Binding the edge of a CinA domain

An arginine reaches out from a β-strand of the target, offering a binder both a positive charge and a long hydrocarbon stem to lean on. The target is a CinA C-terminal domain-containing protein from Actinomycetes, and the binder is a 65-residue miniprotein. All structures and all changes in binding described here are computed, not measured.

The target sequence is: MTAAAEVVAGLKARGETVATAESLTAGLVAVEITTVPGSSAVLRGGLIVYATELKTSLAGVDAALLAAHGAVHPEVARQLAEGARERCGATWGLGLTGVAGPDPQDGVAPGTVHIGLSGPSGSTVRTITVGGDRREVRHAAAATALDLLRDHLKIPIG

The starting binder is: FFSYYYYFEERDGDPYLVIIIVARDKDGKPVFEEIITIINDYGEDYDDLIYEILERFLDSFRRLQ

Predicted starting complex, target first:
């Protein structure tokens, strides 16, 4: 069973929902979720916040944080996840920011991805470094986001 | 190899448990990091909670390898 299928099944079993705020993946996480039949019951929607200022205006990321650290930072991913959860009215939010490459961004090497997860009892950020081209980085980022949520659906926290 | 540490912090008067997990390559370079922030409003046994969280993430990390 894929991570996406496990996430949809887990959310259905709990009567819960998810939303996304995606930068480098540009909607790929949401696409992966929608491949699963029945995902309309659990996916609230998502934000594509590709431009840095949209992370604030649409997802509510602290503008001072963005000014001090740039868009590729673990706290930005955490706040993106919170923004997705709050703005879309979901139980869980996933937030993704990183550098798909081939060029670095904001002094951050390509392949660095921060994935935030926000839930009712707290949040987490998982950071990975991916070798490979833009497609491989984006795919690994989306897969990691789904793994992160799946893992938290298995453990009641809070 | 993995290492972890944790600390407590307040956000708007609420206590949070923060757990940081880092995997490094043979040269000591971080290749994986997870920061988990959990509201702690029940006075839970932190050792048991941290252990369950670490086991979950070690399983997940092995599956990514």
């Amino acid at each position: 069973m894929t991570a996406a299928a496990e996430v949809v099944a887990g959310l259905k079993a709990r009567g819960e929902t998810v939303a996304t705020a995606e930068s480098l993946t540009a909607g790929l996480v949401a696409v992966e979720i929608t491949t699963v039949p029945g995902s309309s019951a659990v996916l609230r929607g998502g934000l594509i916040v590709y431009a840095t200022e949209l992370k604030t205006s649409l997802a509510g990321v602290d503008a001072a944080l963005l000014a001090a650290h740039g868009a590729v930072h673990p706290e930005v991913a955490r706040q993106l996840a919170e923004g997705a959860r709050e703005r879309c009215g979901a139980t869980w939010g996933l937030g993704l920011t990183g550098v798909a490459g081939p060029d670095p961004q904001d002094g951050v090497a390509p392949g660095t991805v921060h994935i935030g997860l926000s839930g009712p009892s707290g949040s987490t950020v998982r950071t990975i470094t991916v070798g490979g081209d833009r497609r491989e980085v984006r795919h690994a980022a989306a897969a990691t986001a789904l793994d992160l949520l799946r893992d938290h659906l298995k453990i009641p926290i809070g | 190899f993995f290492s972890y540490y944790y600390y407590f912090e307040e956000r708007d008067g609420d206590p949070y448990l923060v757990i940081i997990i880092v995997a490094r390559d043979k040269d000591g370079k971080p290749v994986f990091e997870e920061i988990i922030t959990i509201i702690n409003d029940y006075g839970e046994d932190y050792d048991d909670l941290i252990y369950e969280i670490l086991e979950r993430f070690l399983d997940s990390f092995r599956r990514l390898q």

The binder's third strand pairs with the target from Ser121 to Thr127, around that arginine, Arg126, while the binder's helix lies against Asp151, His152 and Ile155. Each mutant is made from, and compared with, the best design so far, called the parent. Mutations are always in the binder.

The first mutant is Thr37→Ile + Ile38→Glu. Thr37 shares a backbone hydrogen bond with target Ser123, and Ile38 only grazes target Ser121 and Gly122. Relative to the parent, the pair is predicted to disfavor complex formation. No reliable bound arrangement emerges. Trading a strand-forming isoleucine for a charge may unsettle this end of the strand, but the mutations cannot be judged separately.

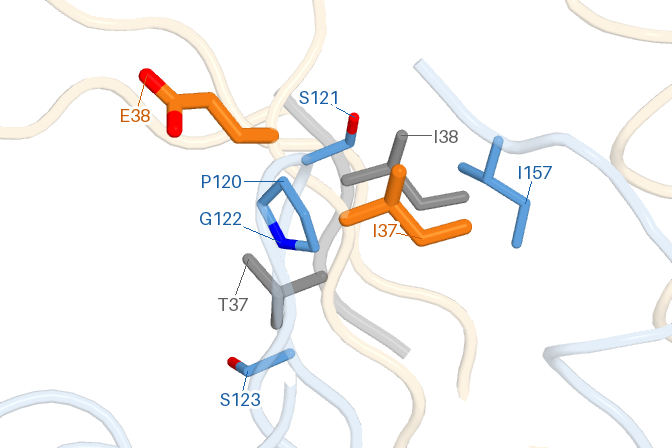
Thr37→Ile + Ile38→Glu near target Ser121, Gly122 and Ser123, with old side chains in gray, new ones in orange and target residues in blue. Dashes in these pictures mark polar contacts in a single prediction; only those that persist from model to model count as bonds in the text.

In Phe32→Glu + Glu33→Asp, the phenylalanine being replaced rests on target Arg126, and the glutamate pairs through its backbone with target Thr127. The predicted affinity declines. The mutant has no dependable placement on the target. An acid beside an arginine looks attractive, but the ring's packing is given up, and aspartate is a poor strand former; either could matter.

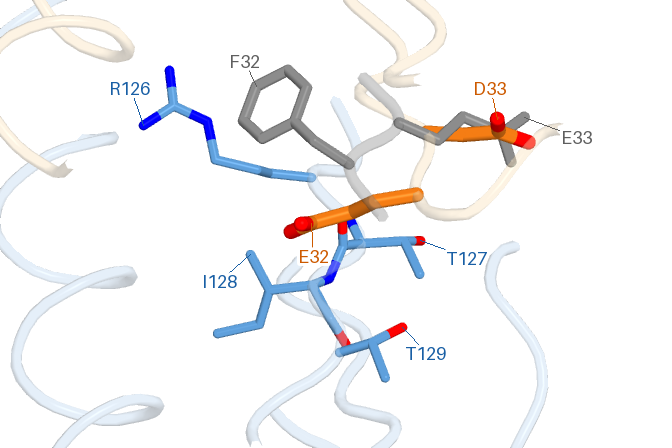
Phe32→Glu + Glu33→Asp beside target Arg126, Thr127 and Ile128.

Glu33→Met changes the residue paired with target Thr127 on its own. The prediction is for weaker binding. The model cannot settle on a complex, and the contacts do not say why, since methionine can make the same backbone bond. The glutamate may serve the binder's own fold.

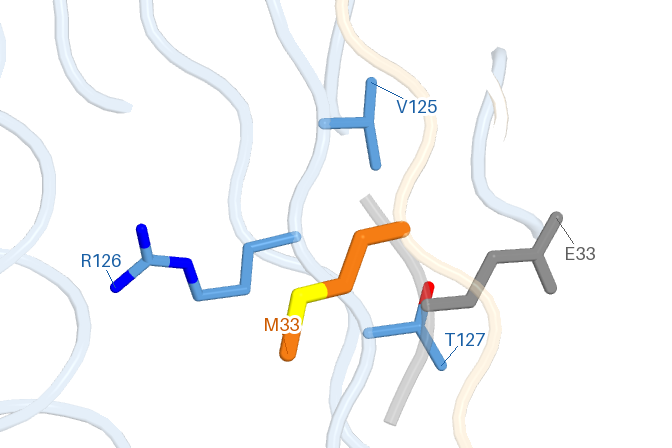
Glu33→Met opposite target Val125, Arg126 and Thr127.

Val31→Ala trims a residue that brushes target Thr127, Ile128 and Thr129. This mutant is expected to bind less strongly than the parent. Its position on the target is uncertain. So light a contact seems little to lose, but valine's branched side chain favors an extended backbone, and alanine may let the strand fray.

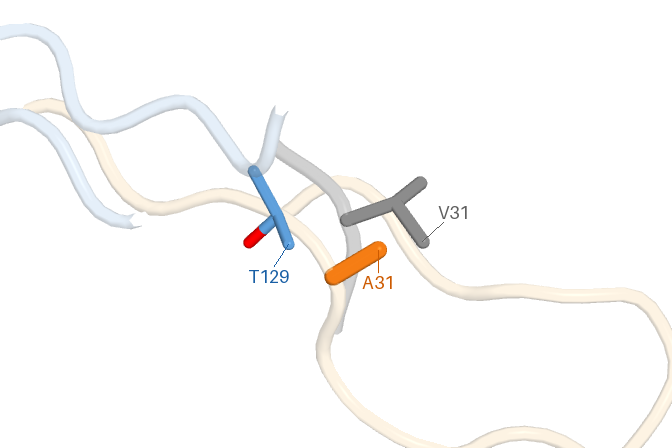
Val31→Ala next to target Thr129.

Thr37→Glu puts an acid at the position whose backbone bonds to target Ser123. In the model, the mutation disfavors complex formation relative to the parent. No convincing complex forms, although target Arg78 is close by. A complementary charge in the neighborhood is apparently not enough.

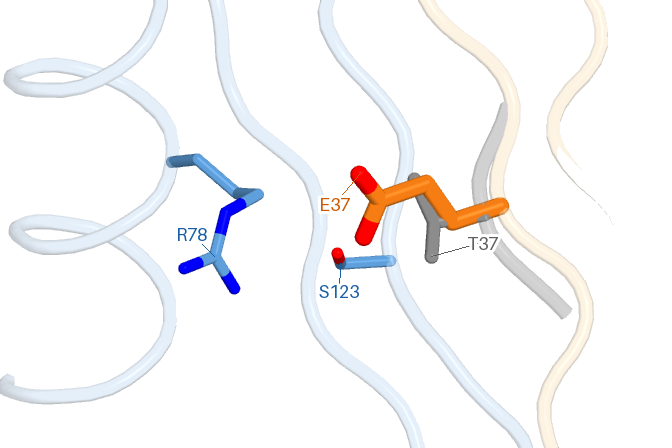
Thr37→Glu with target Arg78 and Ser123.

Ile36→Val removes one carbon from a side chain that lies against target Thr124. The predicted affinity improves, and this mutant becomes the parent. Val36 touches target Ser123 and Thr124 only lightly, so added contact at this position does not explain the gain. Valine keeps the branching that suits a strand, and its smaller size may let the molecules seat more comfortably. Elsewhere in the new model, binder Phe32 and Leu64 reach target Ile128, and binder Arg63 forms salt bridges to the target's helix.

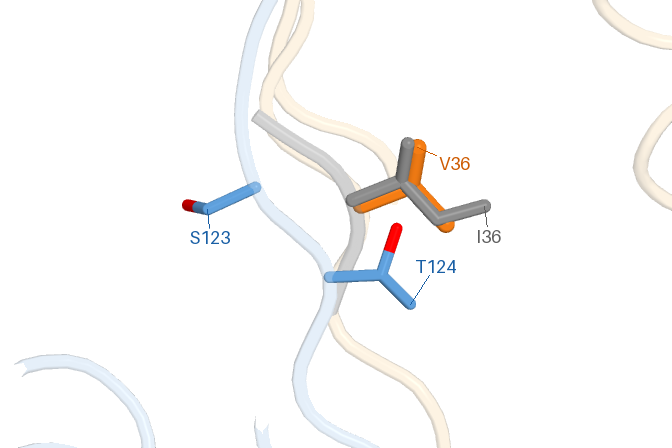
Ile36→Val beside target Ser123 and Thr124.

Glu44→Arg reverses the charge of a loop residue that has no lasting contact with the target. Predicted binding drops sharply. The mutant cannot be placed with confidence, and the interface offers no explanation. An indirect effect on the loop leading into the binder's helix is possible.

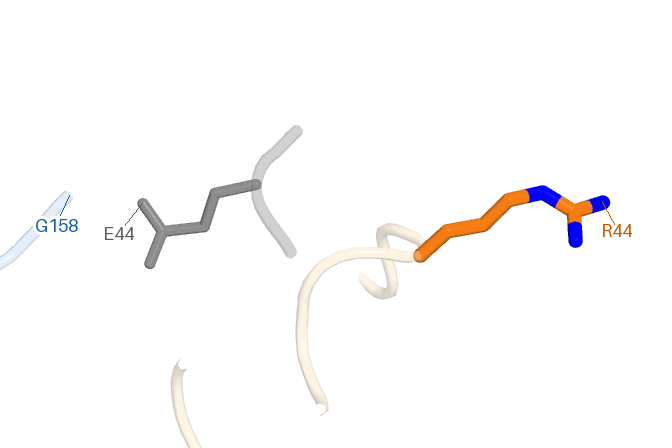
Glu44→Arg near target Gly158.

Phe32→Leu + Leu64→Val shrinks neighboring hydrophobic residues: Phe32 covers target Arg126 and Ile128, and Leu64 also meets Ile128. The mutant is predicted to bind less strongly than the parent. It yields no trustworthy complex. Smaller side chains may leave Ile128 poorly covered, and valine is less at home in a helix, though neither mutation is isolated.

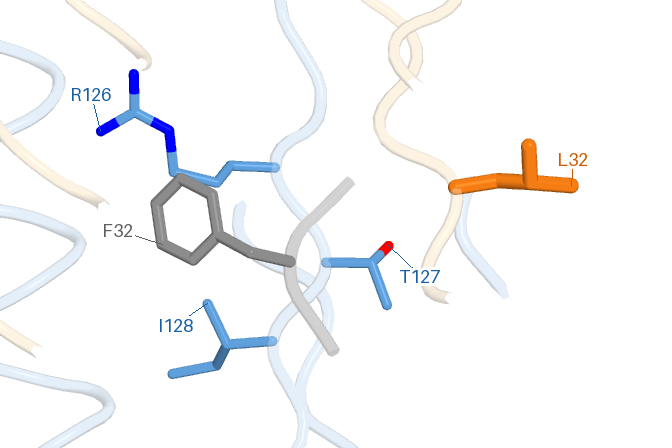
Phe32→Leu against target Arg126, Thr127 and Ile128.

Glu33→Phe + Phe57→Lys alters the backbone partner of target Thr127 together with a helix residue that, in this parent, keeps no consistent hold on the target. Relative to the parent, the pair is computed to disfavor complex formation strongly. The bound arrangement is unresolved. Lysine may disrupt hydrophobic packing between the binder's helix and sheet, and the loss of Glu33 may add to the cost.

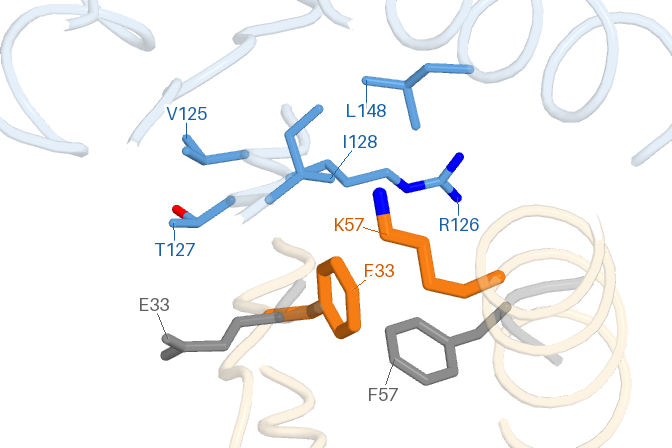
Glu33→Phe + Phe57→Lys with target Val125, Arg126, Thr127, Ile128 and Leu148.

The next mutant is Ile39→Leu + Arg63→Ser. Ile39 lies on target Ser121 and bonds to its backbone, while Arg63 forms salt bridges with target Asp147 and Asp151, close to the like-charged Arg150. The computed affinity declines. The new contacts are uncertain, but serine is too short and lacks the charge to replace those bridges. That is a plausible cause, although leucine may also fit the strand's end less well.

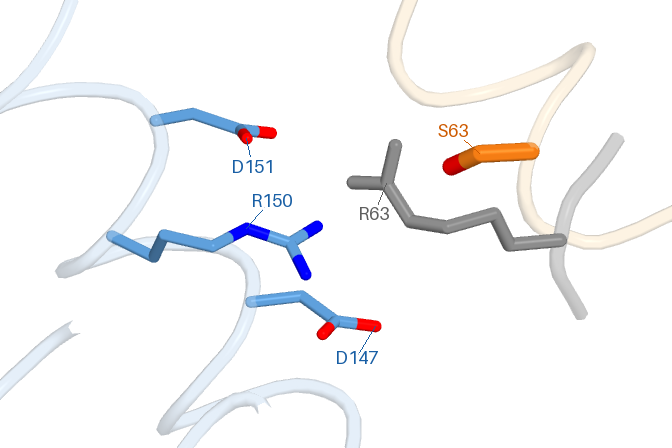
Arg63→Ser facing target Asp147, Arg150 and Asp151.

Phe32→Tyr + Glu44→Asp adds a hydroxyl to the ring on target Arg126 and Ile128, and shortens the loop acid that stands clear of the target. The prediction points to weaker binding. No well-defined complex results. The hydroxyl may be awkward in a hydrophobic patch, or the loop may be sensitive even to a conservative change.

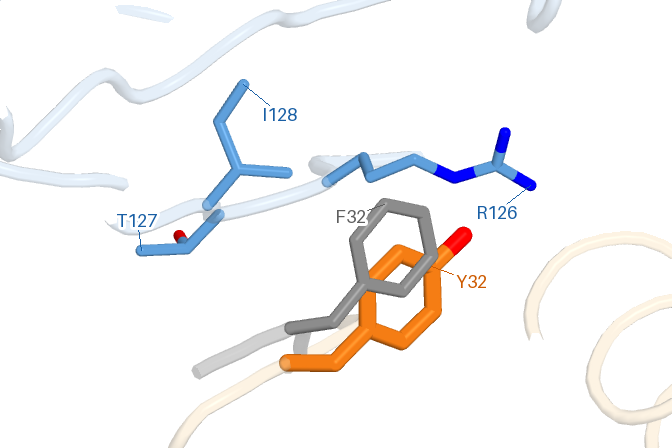
Phe32→Tyr beside target Arg126, Thr127 and Ile128.

Glu34→Val replaces an acid that sits against target Thr124 and forms a salt bridge with Arg126. This mutant is expected to bind far less strongly than the parent. The model finds no secure position for it. Because valine suits a strand well, the likely cause is the loss of the arginine's charged partner.

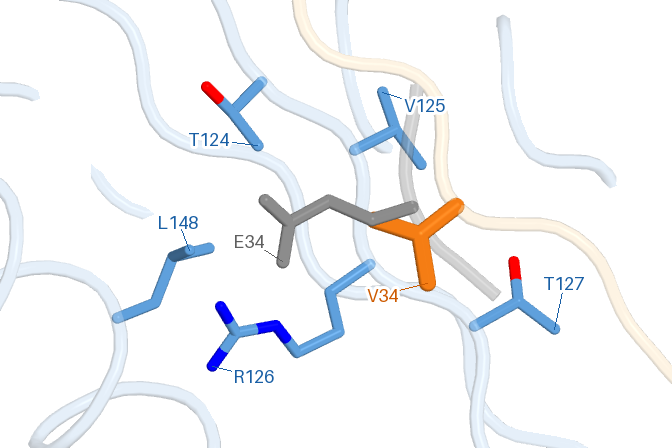
Glu34→Val among target Thr124, Val125, Arg126 and Leu148.

Val36→Asp + Glu44→Asp places a charge where valine skims target Ser123 and Thr124, and again shortens the noncontacting loop residue. The pair is predicted to disfavor complex formation heavily relative to the parent. Its placement is unreliable. Aspartate at 36 would weaken the strand and be costly to shield from water, but the loop mutation may share the responsibility.

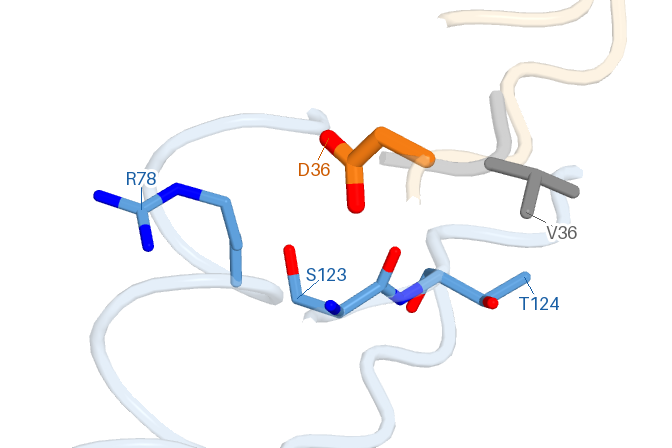
Val36→Asp near target Arg78, Ser123 and Thr124.

Glu44→Tyr puts an aromatic ring at the same loop position, where glutamate has no stable target partner. The predicted affinity declines steeply. Again no credible complex appears. Arginine and tyrosine each fare badly alone, and aspartate appears only in losing pairs, which suggests a role for this glutamate that the interface contacts do not reveal.

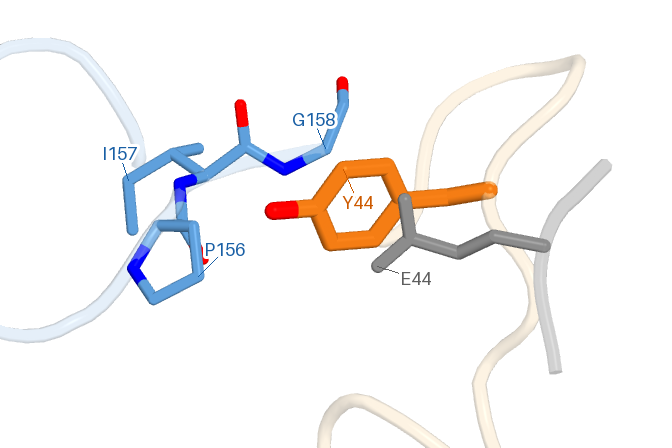
Glu44→Tyr near target Pro156, Ile157 and Gly158.

Glu33→Met + Glu52→Lys combines the earlier mutation opposite target Thr127 with a charge reversal at a helix residue that just reaches target Lys154 and Ile155. Binding is predicted to be much weaker. The complex is poorly defined. Repulsion between the new lysine and Lys154 could contribute, but methionine at 33 has already proved unfavorable in the starting design.

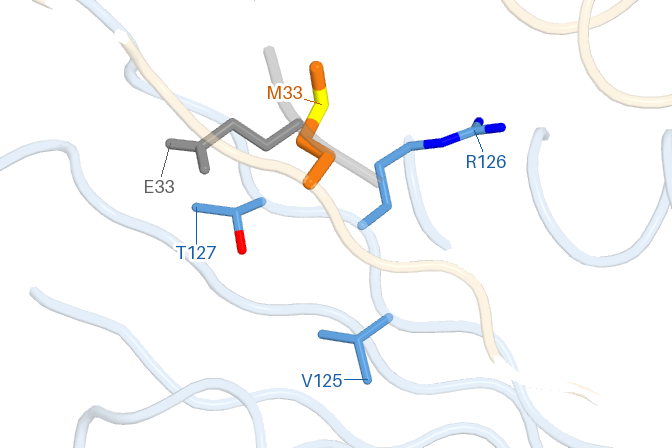
Glu33→Met beside target Val125, Arg126 and Thr127.

Glu34→Asp + Thr37→Arg shortens the acid that touches target Thr124 and bridges to Arg126, and enlarges the backbone partner of target Ser123. The mutant is predicted to bind far more strongly than the parent, and takes its place. Asp34 keeps the salt bridge and now packs against Arg126 as well as Thr124, perhaps holding the arginine more snugly. Arg37 keeps the backbone bond but brings a positive charge near target Arg78, so its contacts show no obvious benefit. Neither mutation is tested alone, and the credit belongs to the pair.

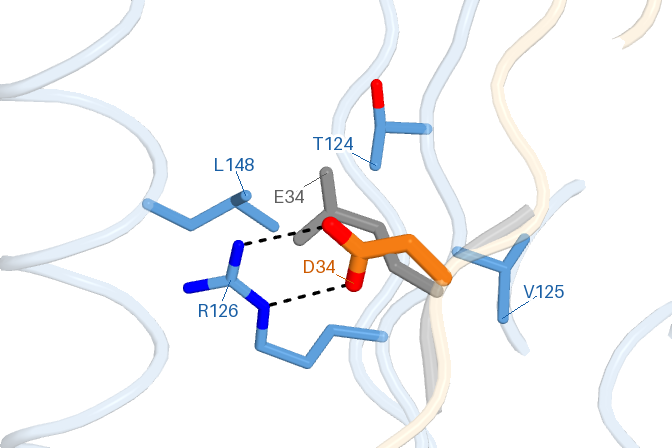
Glu34→Asp with target Thr124, Val125, Arg126 and Leu148.

In Ile38→Val + Arg56→Lys, the isoleucine is in slight contact with target Ser121 and Gly158, while the arginine lies across target Asp151, His152 and Ile155 and hydrogen-bonds to His152. Relative to the parent, the pair is predicted to disfavor complex formation greatly. No firm bound arrangement is found. Lysine keeps the charge but lacks arginine's flat, hydrogen-bonding end group, which may be what this surface needs; the smaller residue at 38 could also contribute.

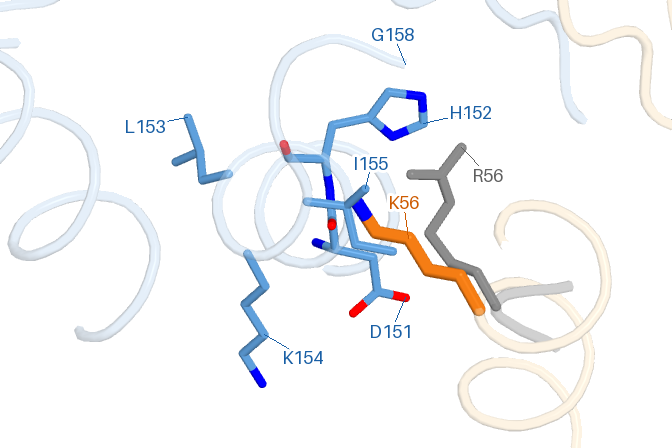
Arg56→Lys against target Asp151, His152 and Ile155.

Leu64→Phe enlarges a residue at the end of the helix that, in the current parent, no longer touches the target consistently. The predicted affinity improves, and the mutation is kept. Phe64 packs against target Ile128. The ring probably spans a gap that leucine cannot, joining binder Phe32 over the same hydrophobic side chain.

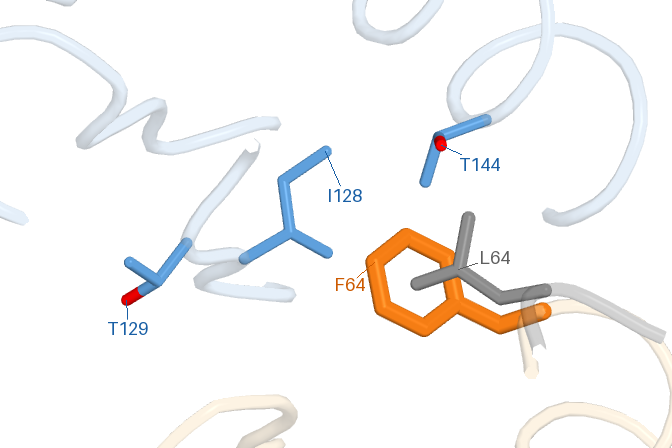
Leu64→Phe near target Ile128, Thr129 and Thr144.

This mutant is the best design overall. It carries Glu34→Asp + Ile36→Val + Thr37→Arg + Leu64→Phe, has a confidently modelled interface, and is predicted to bind far better than the starting binder.

Its sequence is: FFSYYYYFEERDGDPYLVIIIVARDKDGKPVFEDIVRIINDYGEDYDDLIYEILERFLDSFRRFQ

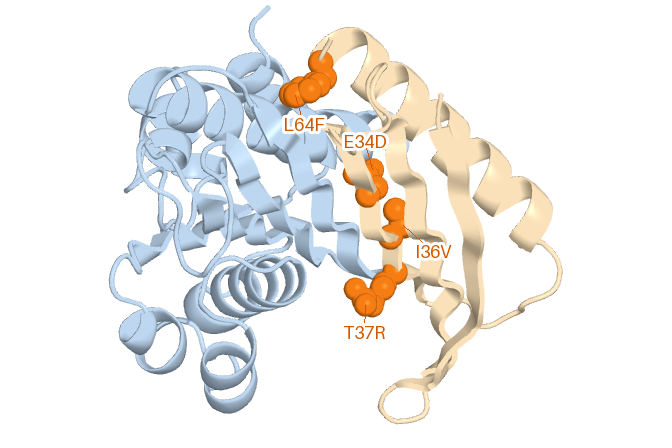
The whole final complex, with the target in pale blue, the binder in pale orange and the side chains that differ from the start as orange spheres.

For this target, the predictions favor a binder that extends the sheet, with binder residues 31, 33, 35, 37 and 39 bonding to the backbone of target Thr129, Thr127, Val125, Ser123 and Ser121. Along that strand they favor an acid at 34 for target Arg126, best seen as aspartate together with Arg37, and a compact valine at 36 against target Thr124. Phenylalanines at 32 and 64 cover target Ile128, the former also resting on Arg126. From the binder's helix, Arg56 engages target Asp151 and His152, Ser60 hydrogen-bonds to Asp151, and Arg63 bridges to Asp147 and Asp151, while Leu49 and Ile53, not themselves varied, pack on target Ile157.

The predictions argue against removing the charge at 34, trimming Val31, placing an acid at 37, or replacing Glu33 or Glu44, whose side chains matter for reasons the contacts leave unclear. Less certainly, since the evidence comes from paired mutations, they discourage acids at 32, 36 and 38, lysine at 52 or 57, and giving up either arginine on the helix.